Interviewer: The toxin surface we are looking at is mostly helical, and it sets large aromatic side chains next to several positively charged ones. What chemical problem does that pose?

Designer: A binder has to cover the greasy aromatics without stranding the charges beside them. Too much polarity wastes the aromatic surface, while too much grease leaves the charges unanswered.

Interviewer: Here are the two chains. The target is a type II toxin-antitoxin system RelE/ParE family toxin from unclassified Mesorhizobium, and the binder is a 92-residue minibinder.

Target sequence: MRLVWTTSAKQDLGEIVTYIWYDSPSAAKRIRERVEKTTRYLRSQPYMGRVGELPDTREAFVPPSYRIVYRISDGTVSILRVLHTSRQWPPGPDAPADESS

Starting binder sequence: MDEKLRKAVAILILHIIFDESPEAVIKALKELIKLFKSGDVRKYADKMLALEDEVAEKMKNAPEEIRKLLRELYGILRKLKRERDRDRDRDR

Designer: One caution applies throughout: the structures and the binding outcomes we discuss all come from computation, and none has been measured at the bench.

Interviewer: How does the starting binder sit on the toxin?

Designer: It uses two helices and the loops beside them. In the model, binder helix 1 runs L5, R6, V9, I13, L14 and I17 along the toxin, from Y22 down to L13 and R32. Binder F18, just after it, reaches target W5, K10 and L13. On helix 3, binder K47 and L51 meet the toxin's W21, and E54 faces its K29 and R32. This starting binder is the first incumbent.

Interviewer: Start with Y44F, in a binder loop. Which direction does binding move?

Designer: Nowhere, by prediction; it stays flat, and the incumbent stays. Y44 rests against target Y22, and F44 does the same. The mutation removes only a hydroxyl, and the aromatic ring that remains probably suffices for this contact.

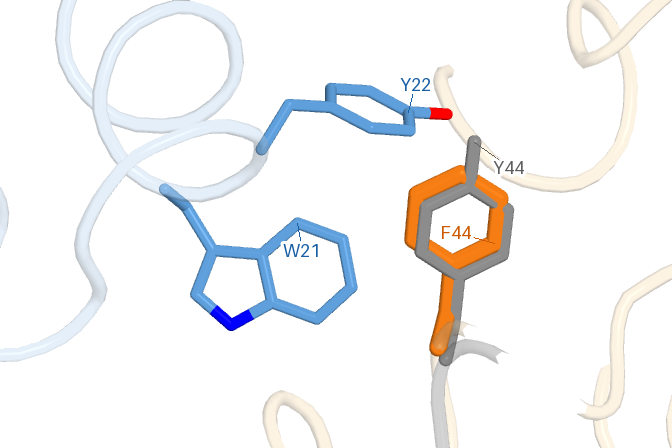
Close-up of Y44F near target W21 and Y22, with the old side chain in gray, the new one in orange and the target's residues in blue. The close-ups each come from a single predicted structure, whose polar contacts are dashed; the description keeps to bonds found in a majority of the models.

Interviewer: The next design pairs L5F on helix 1 with E54D on helix 3. If both were adopted, would they be worth keeping for binding?

Designer: Not especially; predicted binding barely changes, so the incumbent remains. F5 touches target W21 as well as Y22, where L5 meets only Y22. D54 forms salt bridges with target K29 and R32, where E54 has one, with R32. Against that, the backbone hydrogen bond from binder R6 to target Y22 disappears. Gains and loss may offset each other, but the pair can't be separated here.

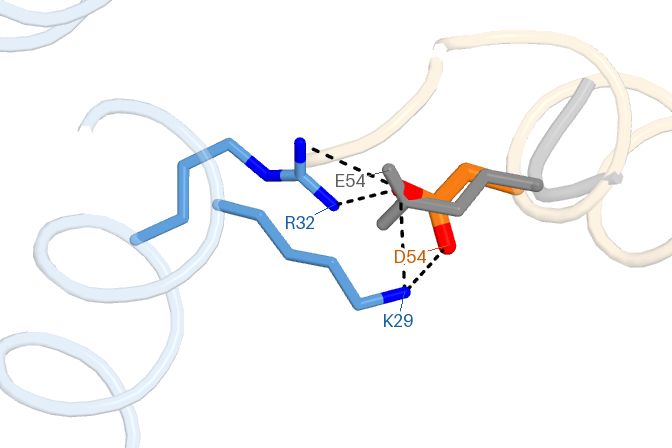
Close-up of E54D beside target K29 and R32.

Interviewer: Now F18L, in the loop after helix 1, together with L51F on helix 3. Enhancing, neutral or detrimental?

Designer: Detrimental, and by a large margin in the prediction; the incumbent is kept. F18 spans target W5, K10 and L13, and L51 lies against W21. The model can't place the variant with any confidence, so there are no new contacts to read. Leucine is smaller than phenylalanine and has no ring, which may cost contact at 18, but this design alone can't say which mutation does the harm.

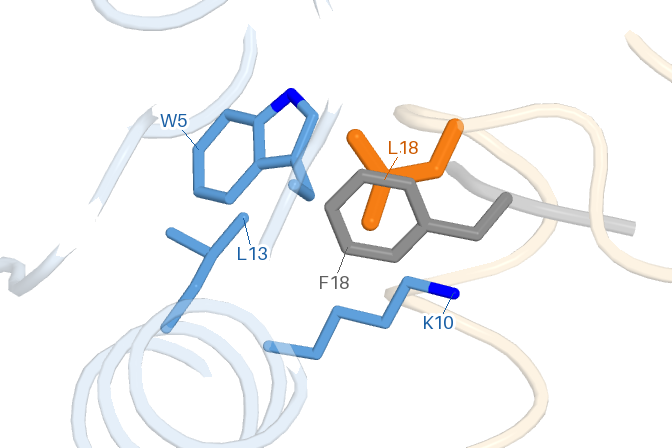
Close-up of F18L near target W5, K10 and L13.

Interviewer: Next come R6K and I16V, both on helix 1. With them swapped in, does the binder hold onto the target any differently?

Designer: Yes, it is predicted to lose hold, so neither mutation is carried forward. The contacts don't explain why. K6 keeps both the backbone hydrogen bond and the side-chain contact that R6 has with target Y22, and residue 16 only grazes target R32 before and after. The positive charge at 6 is also retained, so the cause stays open.

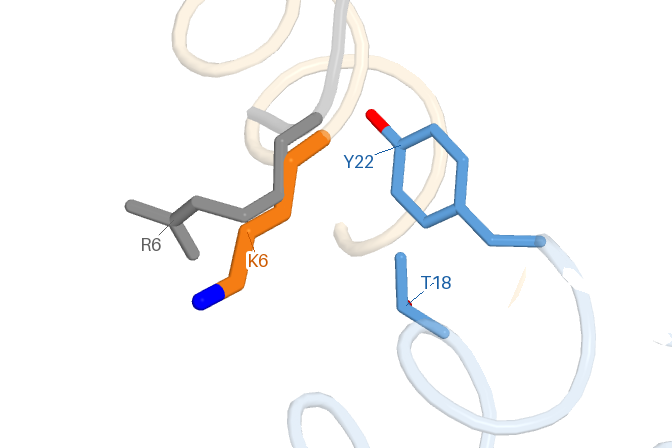
Close-up of R6K near target T18 and Y22.

Interviewer: E54F puts an aromatic in place of an acid on helix 3. Which way does binding move?

Designer: Sharply downward, according to the prediction, and the incumbent stands. E54 touches target K29 and has a salt bridge with target R32. F54 still lies against R32, but it carries no charge or polar group to answer these two basic residues, which is the likely problem. A new salt bridge between binder E20 and target K10 doesn't rescue the design.

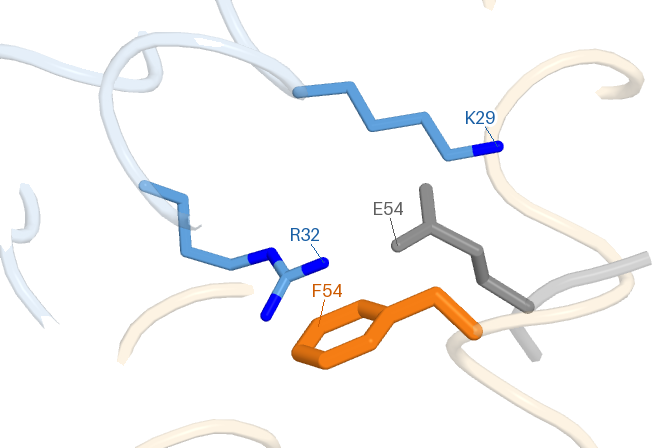
Close-up of E54F beside target K29 and R32.

Interviewer: Staying on helix 3, K47I comes with L51M. Would you keep the pair for binding purposes?

Designer: No, predicted binding falls a long way with it, and the incumbent is unchanged. K47 does a lot here: its backbone hydrogen-bonds to target W21, its side chain hydrogen-bonds to the backbone of target Y22, and it lies against W21, Y22 and P25. Isoleucine has no polar group to replace that side-chain hydrogen bond, a plausible reason for the drop. The variant has no trustworthy modelled placement, though, and L51M may contribute.

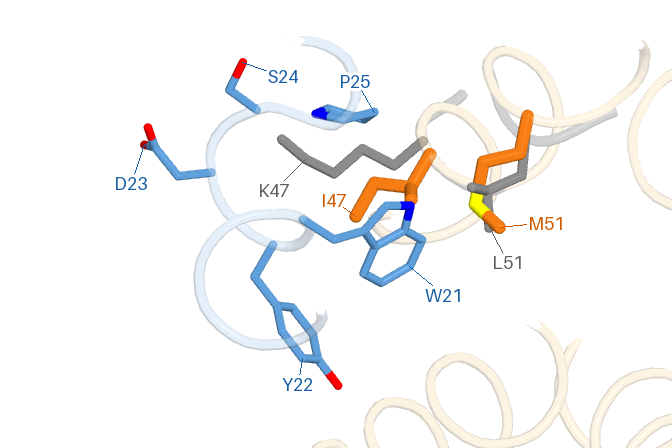
Close-up of K47I and L51M, laid onto the earlier design's pose, with target W21, Y22, D23, S24 and P25.

Interviewer: Here is another design at that lysine: K47V, joined by Y44I in the loop. How would you classify its effect on affinity?

Designer: Detrimental again, with a large predicted loss, so the incumbent holds its place. Valine, like isoleucine, can't supply the side-chain hydrogen bond that K47 gives to the backbone of target Y22. Y44I also removes the aromatic ring that rests on Y22. Either change could hurt, and the model offers no reliable interface from which to divide the blame.

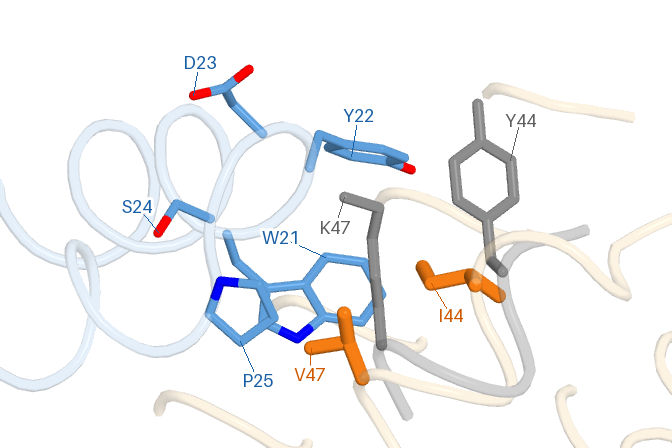
Close-up of K47V and Y44I, laid onto the earlier design's pose, with target W21, Y22, D23, S24 and P25.

Interviewer: Back to position 54, this time with E54Q on its own. Does the binder hold on any differently?

Designer: Not really; the predicted hold is about the same, and the incumbent stays. Q54 still touches target K29, and it swaps the salt bridge to target R32 for a hydrogen bond. Glutamine is close to glutamate in size and remains polar, which seems to be enough here even without the negative charge.

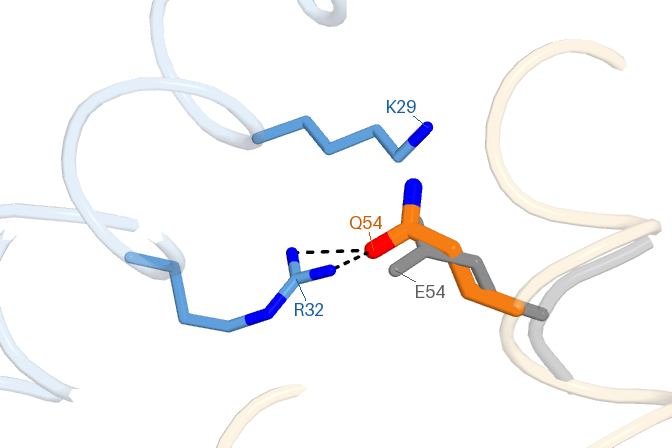
Close-up of E54Q beside target K29 and R32.

Interviewer: On helix 1, I13Q and I17W arrive together. Which direction does binding take?

Designer: No clear direction; it is predicted to stay level, and the incumbent isn't replaced. Q13 keeps target V17 and W21 and adds hydrogen bonds to T18, R32 and the backbone of V17. W17 keeps target L13, gives up R32, and picks up W5, V35 and E36. Meanwhile binder L51 loses its contact with W21. The rearrangement is considerable, yet nothing in the contacts shows which part matters most.

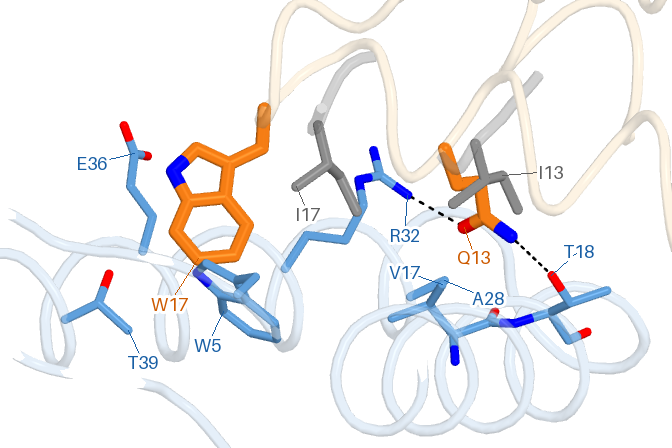
Close-up of I13Q and I17W with target W5, V17, T18, A28, R32, E36 and T39.

Interviewer: R6M takes the charge off position 6, with no partner mutation. If adopted, is it worth keeping?

Designer: No, binding is predicted to decline, and the incumbent is retained. R6 has a backbone hydrogen bond to target Y22 and a side-chain contact with it. M6 keeps the contact and gains one with T18, but the hydrogen bond goes, and binder L5 comes away from Y22 too. Those losses may outweigh the extra greasy contact.

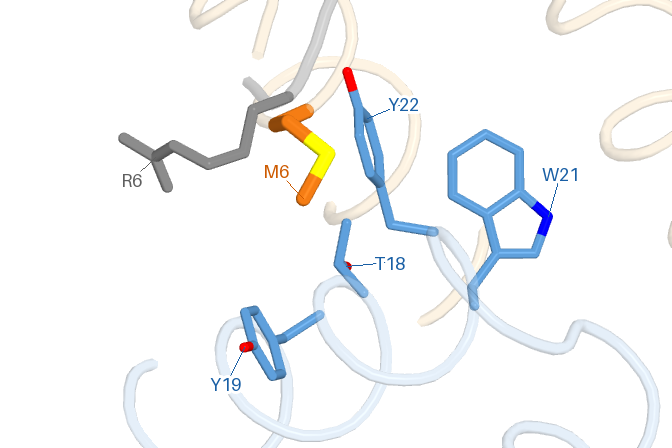
Close-up of R6M with target T18, Y19, W21 and Y22.

Interviewer: Then Y44W in the loop with L51H on helix 3. Enhancing, neutral or detrimental?

Designer: Detrimental, with a large predicted drop; the incumbent goes on unchanged. Y44 covers target Y22 and L51 covers W21. Histidine is more polar than leucine and may suit W21 less well, while tryptophan at 44 is bulkier than tyrosine. The variant's placement isn't reliable, so the two effects can't be told apart.

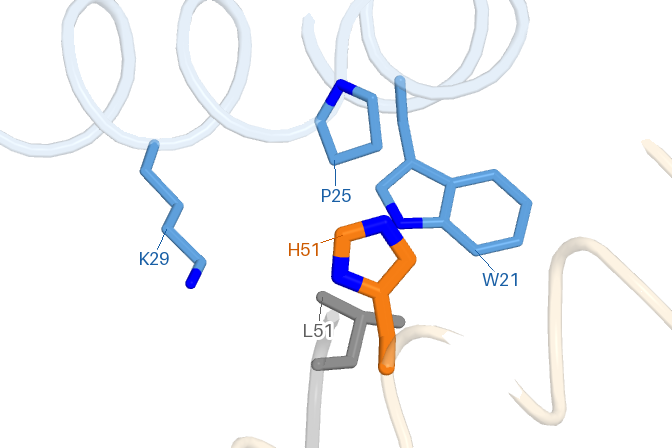
Close-up of L51H with target W21, P25 and K29.

Interviewer: F18Q tests the loop phenylalanine alone. Does the binder hold the target differently with it?

Designer: Yes, it loses much of its predicted hold, and the incumbent keeps F18. Where F18 touches target W5, K10 and L13, Q18 reaches only W5. Elsewhere, binder E20 gains a salt bridge with target K10, L14 gains L13, and I13 trades T18 for R32, yet the design still falls well behind. Glutamine is polar and lacks the aromatic ring, so it is probably a poor cover for this patch.

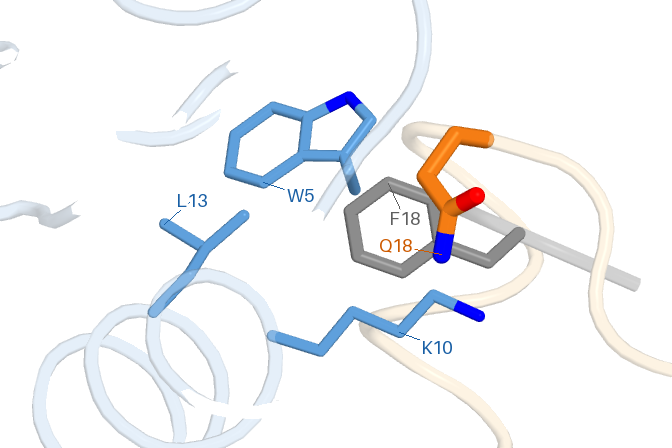
Close-up of F18Q near target W5, K10 and L13.

Interviewer: L14M is a modest change on helix 1. Which way does binding go?

Designer: Neither way; the prediction is flat, and the incumbent remains. M14 touches target K10 and G14, just as L14 does, and binder A10 picks up a contact with T18. Methionine and leucine are both greasy and similar in size, so the similar result is unsurprising.

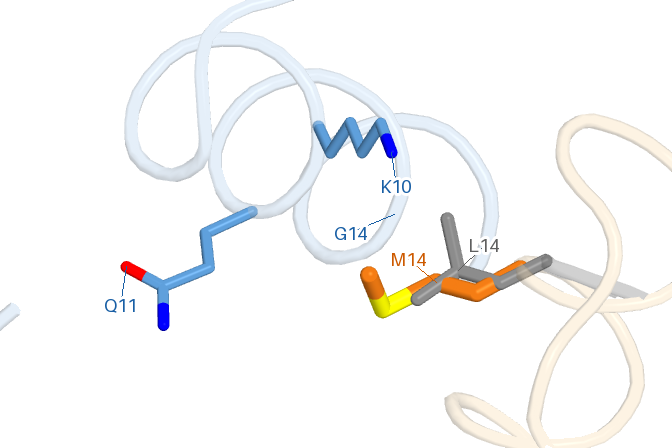
Close-up of L14M near target K10, Q11 and G14.

Interviewer: L51W puts the largest side chain on helix 3, by itself. Would it be worth keeping for binding?

Designer: Not especially; predicted binding hardly shifts, so L51 stays in the incumbent. The contacts suggest more than that. L51 meets only target W21, while W51 reaches V17, W21, P25, A28, K29 and R32 and adds a hydrogen bond to the backbone of P25. The contacts don't explain why so much extra touching brings no predicted benefit.

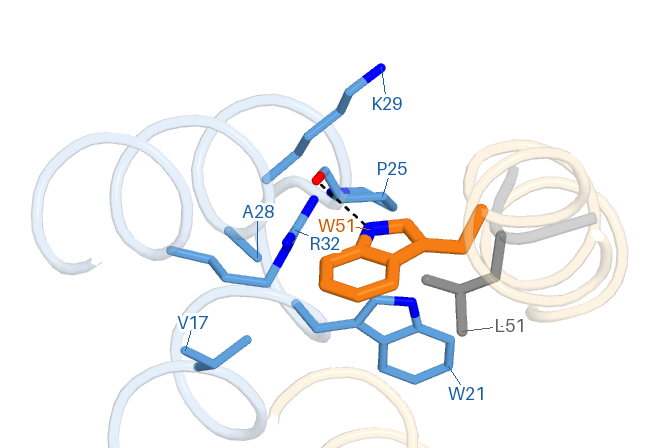
Close-up of L51W with target V17, W21, P25, A28, K29 and R32.

Interviewer: Y44F returns, now alongside I16L on helix 1. How do you classify this pair?

Designer: Neutral, as predicted, and the incumbent is kept. F44 still rests on target Y22, and residue 16 makes only slight contact with target R32 either way. Both mutations keep the greasy or aromatic character of the original, and the contacts stay essentially as they were.

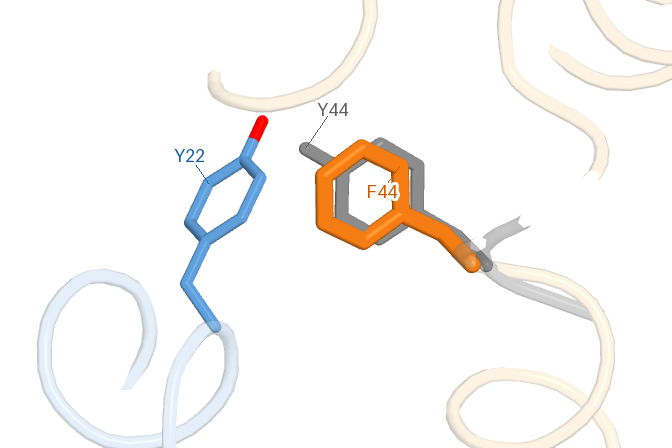
Close-up of Y44F, from the design that also carries I16L, beside target Y22.

Interviewer: E54D also returns, now paired with I17V on helix 1. Does the binder hold on any differently?

Designer: Yes, it is predicted to hold on better, and this design becomes the new incumbent, carrying both mutations forward. V17 keeps the contacts that I17 has with target L13 and R32 and adds E36. D54 has salt bridges with both K29 and R32, where E54 has only the one with R32. Binder I13 does lose its contact with W21. An acid facing two basic residues is sensible chemistry, but E54D with L5F comes out level, so the gain can't be assigned to either mutation.

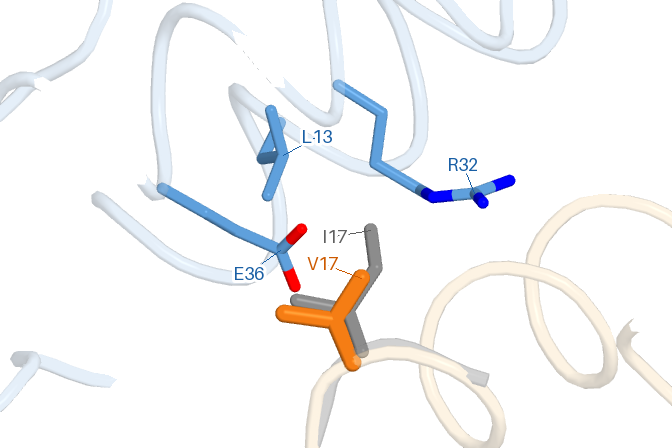
Close-up of I17V with target L13, R32 and E36.

Interviewer: On top of that incumbent, A10T changes a small residue on helix 1. Which direction does binding move?

Designer: Upward, in the prediction, so T10 joins V17 and D54 in the incumbent. A10 has only marginal contact with target G14 and T18. T10 sits against G14 and hydrogen-bonds to T18, though binder V9 lets go of T18. Because the mutation is made alone, the predicted gain belongs to it, and the likely reason is a small polar side chain meeting a polar threonine.

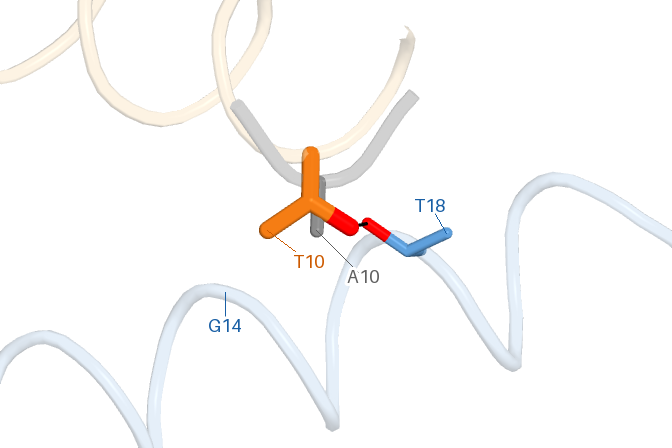
Close-up of A10T near target G14 and T18.

Interviewer: Now L14R on helix 1 and L51I on helix 3, against that updated incumbent. Is the pair worth keeping?

Designer: Not especially; predicted binding is about the same, and the incumbent stands. R14 touches target G14, as L14 does. I51 makes only light contact with target W21, where L51 sits firmly. Binder M1 gains Y22, while D2 loses its backbone hydrogen bond to that same residue. These small exchanges may cancel out.

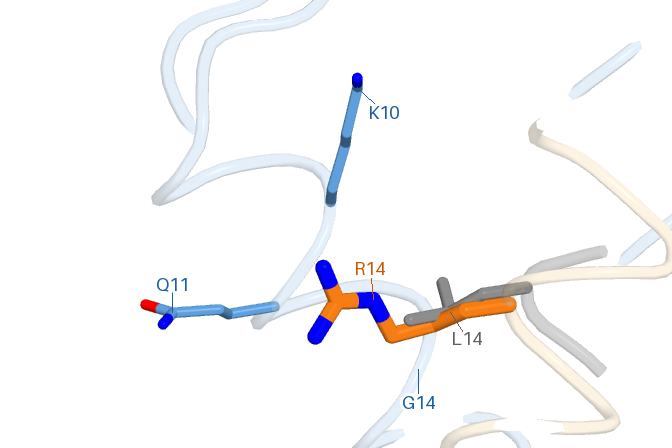
Close-up of L14R near target K10, Q11 and G14.

Interviewer: So which design finishes as the overall best?

Designer: The one with I17V, E54D and A10T together. It is predicted to bind far better than the starting binder, and its modelled interface is a confident one.

Final binder sequence: MDEKLRKAVTILILHIVFDESPEAVIKALKELIKLFKSGDVRKYADKMLALEDDVAEKMKNAPEEIRKLLRELYGILRKLKRERDRDRDRDR

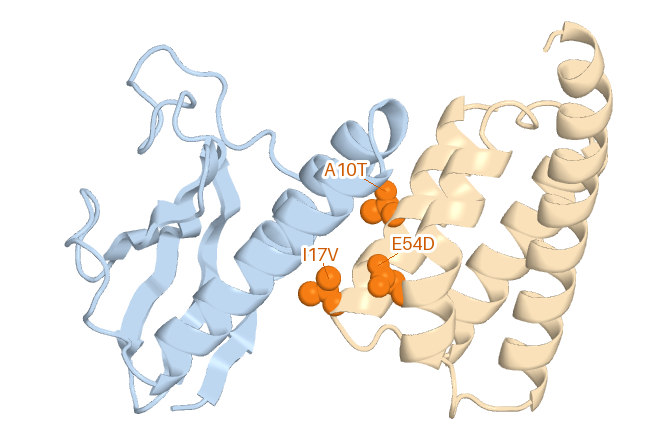
The whole final complex, with the target in pale blue, the binder in pale orange, and the side chains that differ from the start as orange spheres.

Interviewer: What does this target want from a binder?

Designer: The predictions favor an aromatic at binder 18, over target W5, K10 and L13. Glutamine there fails badly on its own, and leucine fails in a pair. They also favor keeping K47, which combines contact with target W21, Y22 and P25 with hydrogen bonds to the toxin's backbone. Both greasy replacements do badly, though each has a partner mutation.

At 54, facing target K29 and R32, they favor an acid or at least a polar side chain, and phenylalanine is the one to avoid. Aspartate reaches both basic residues and sits in the best design, but its own share of the gain is unproven, and it lies close to target E33, a like charge.

At 6, arginine is the safest choice: methionine alone is predicted to be worse, and so is lysine paired with I16V. At 10, threonine is favored for its hydrogen bond to target T18.

Other positions look more forgiving. Residue 44 accepts phenylalanine as well as tyrosine over Y22, while isoleucine and tryptophan appear only in failing pairs. Position 14 tolerates methionine, and arginine in a pair. Position 51 tolerates tryptophan, and isoleucine in a pair, so extra bulk over W21 isn't a reliable route to a gain. Valine at 17 belongs to the best design, but its separate contribution is still unknown.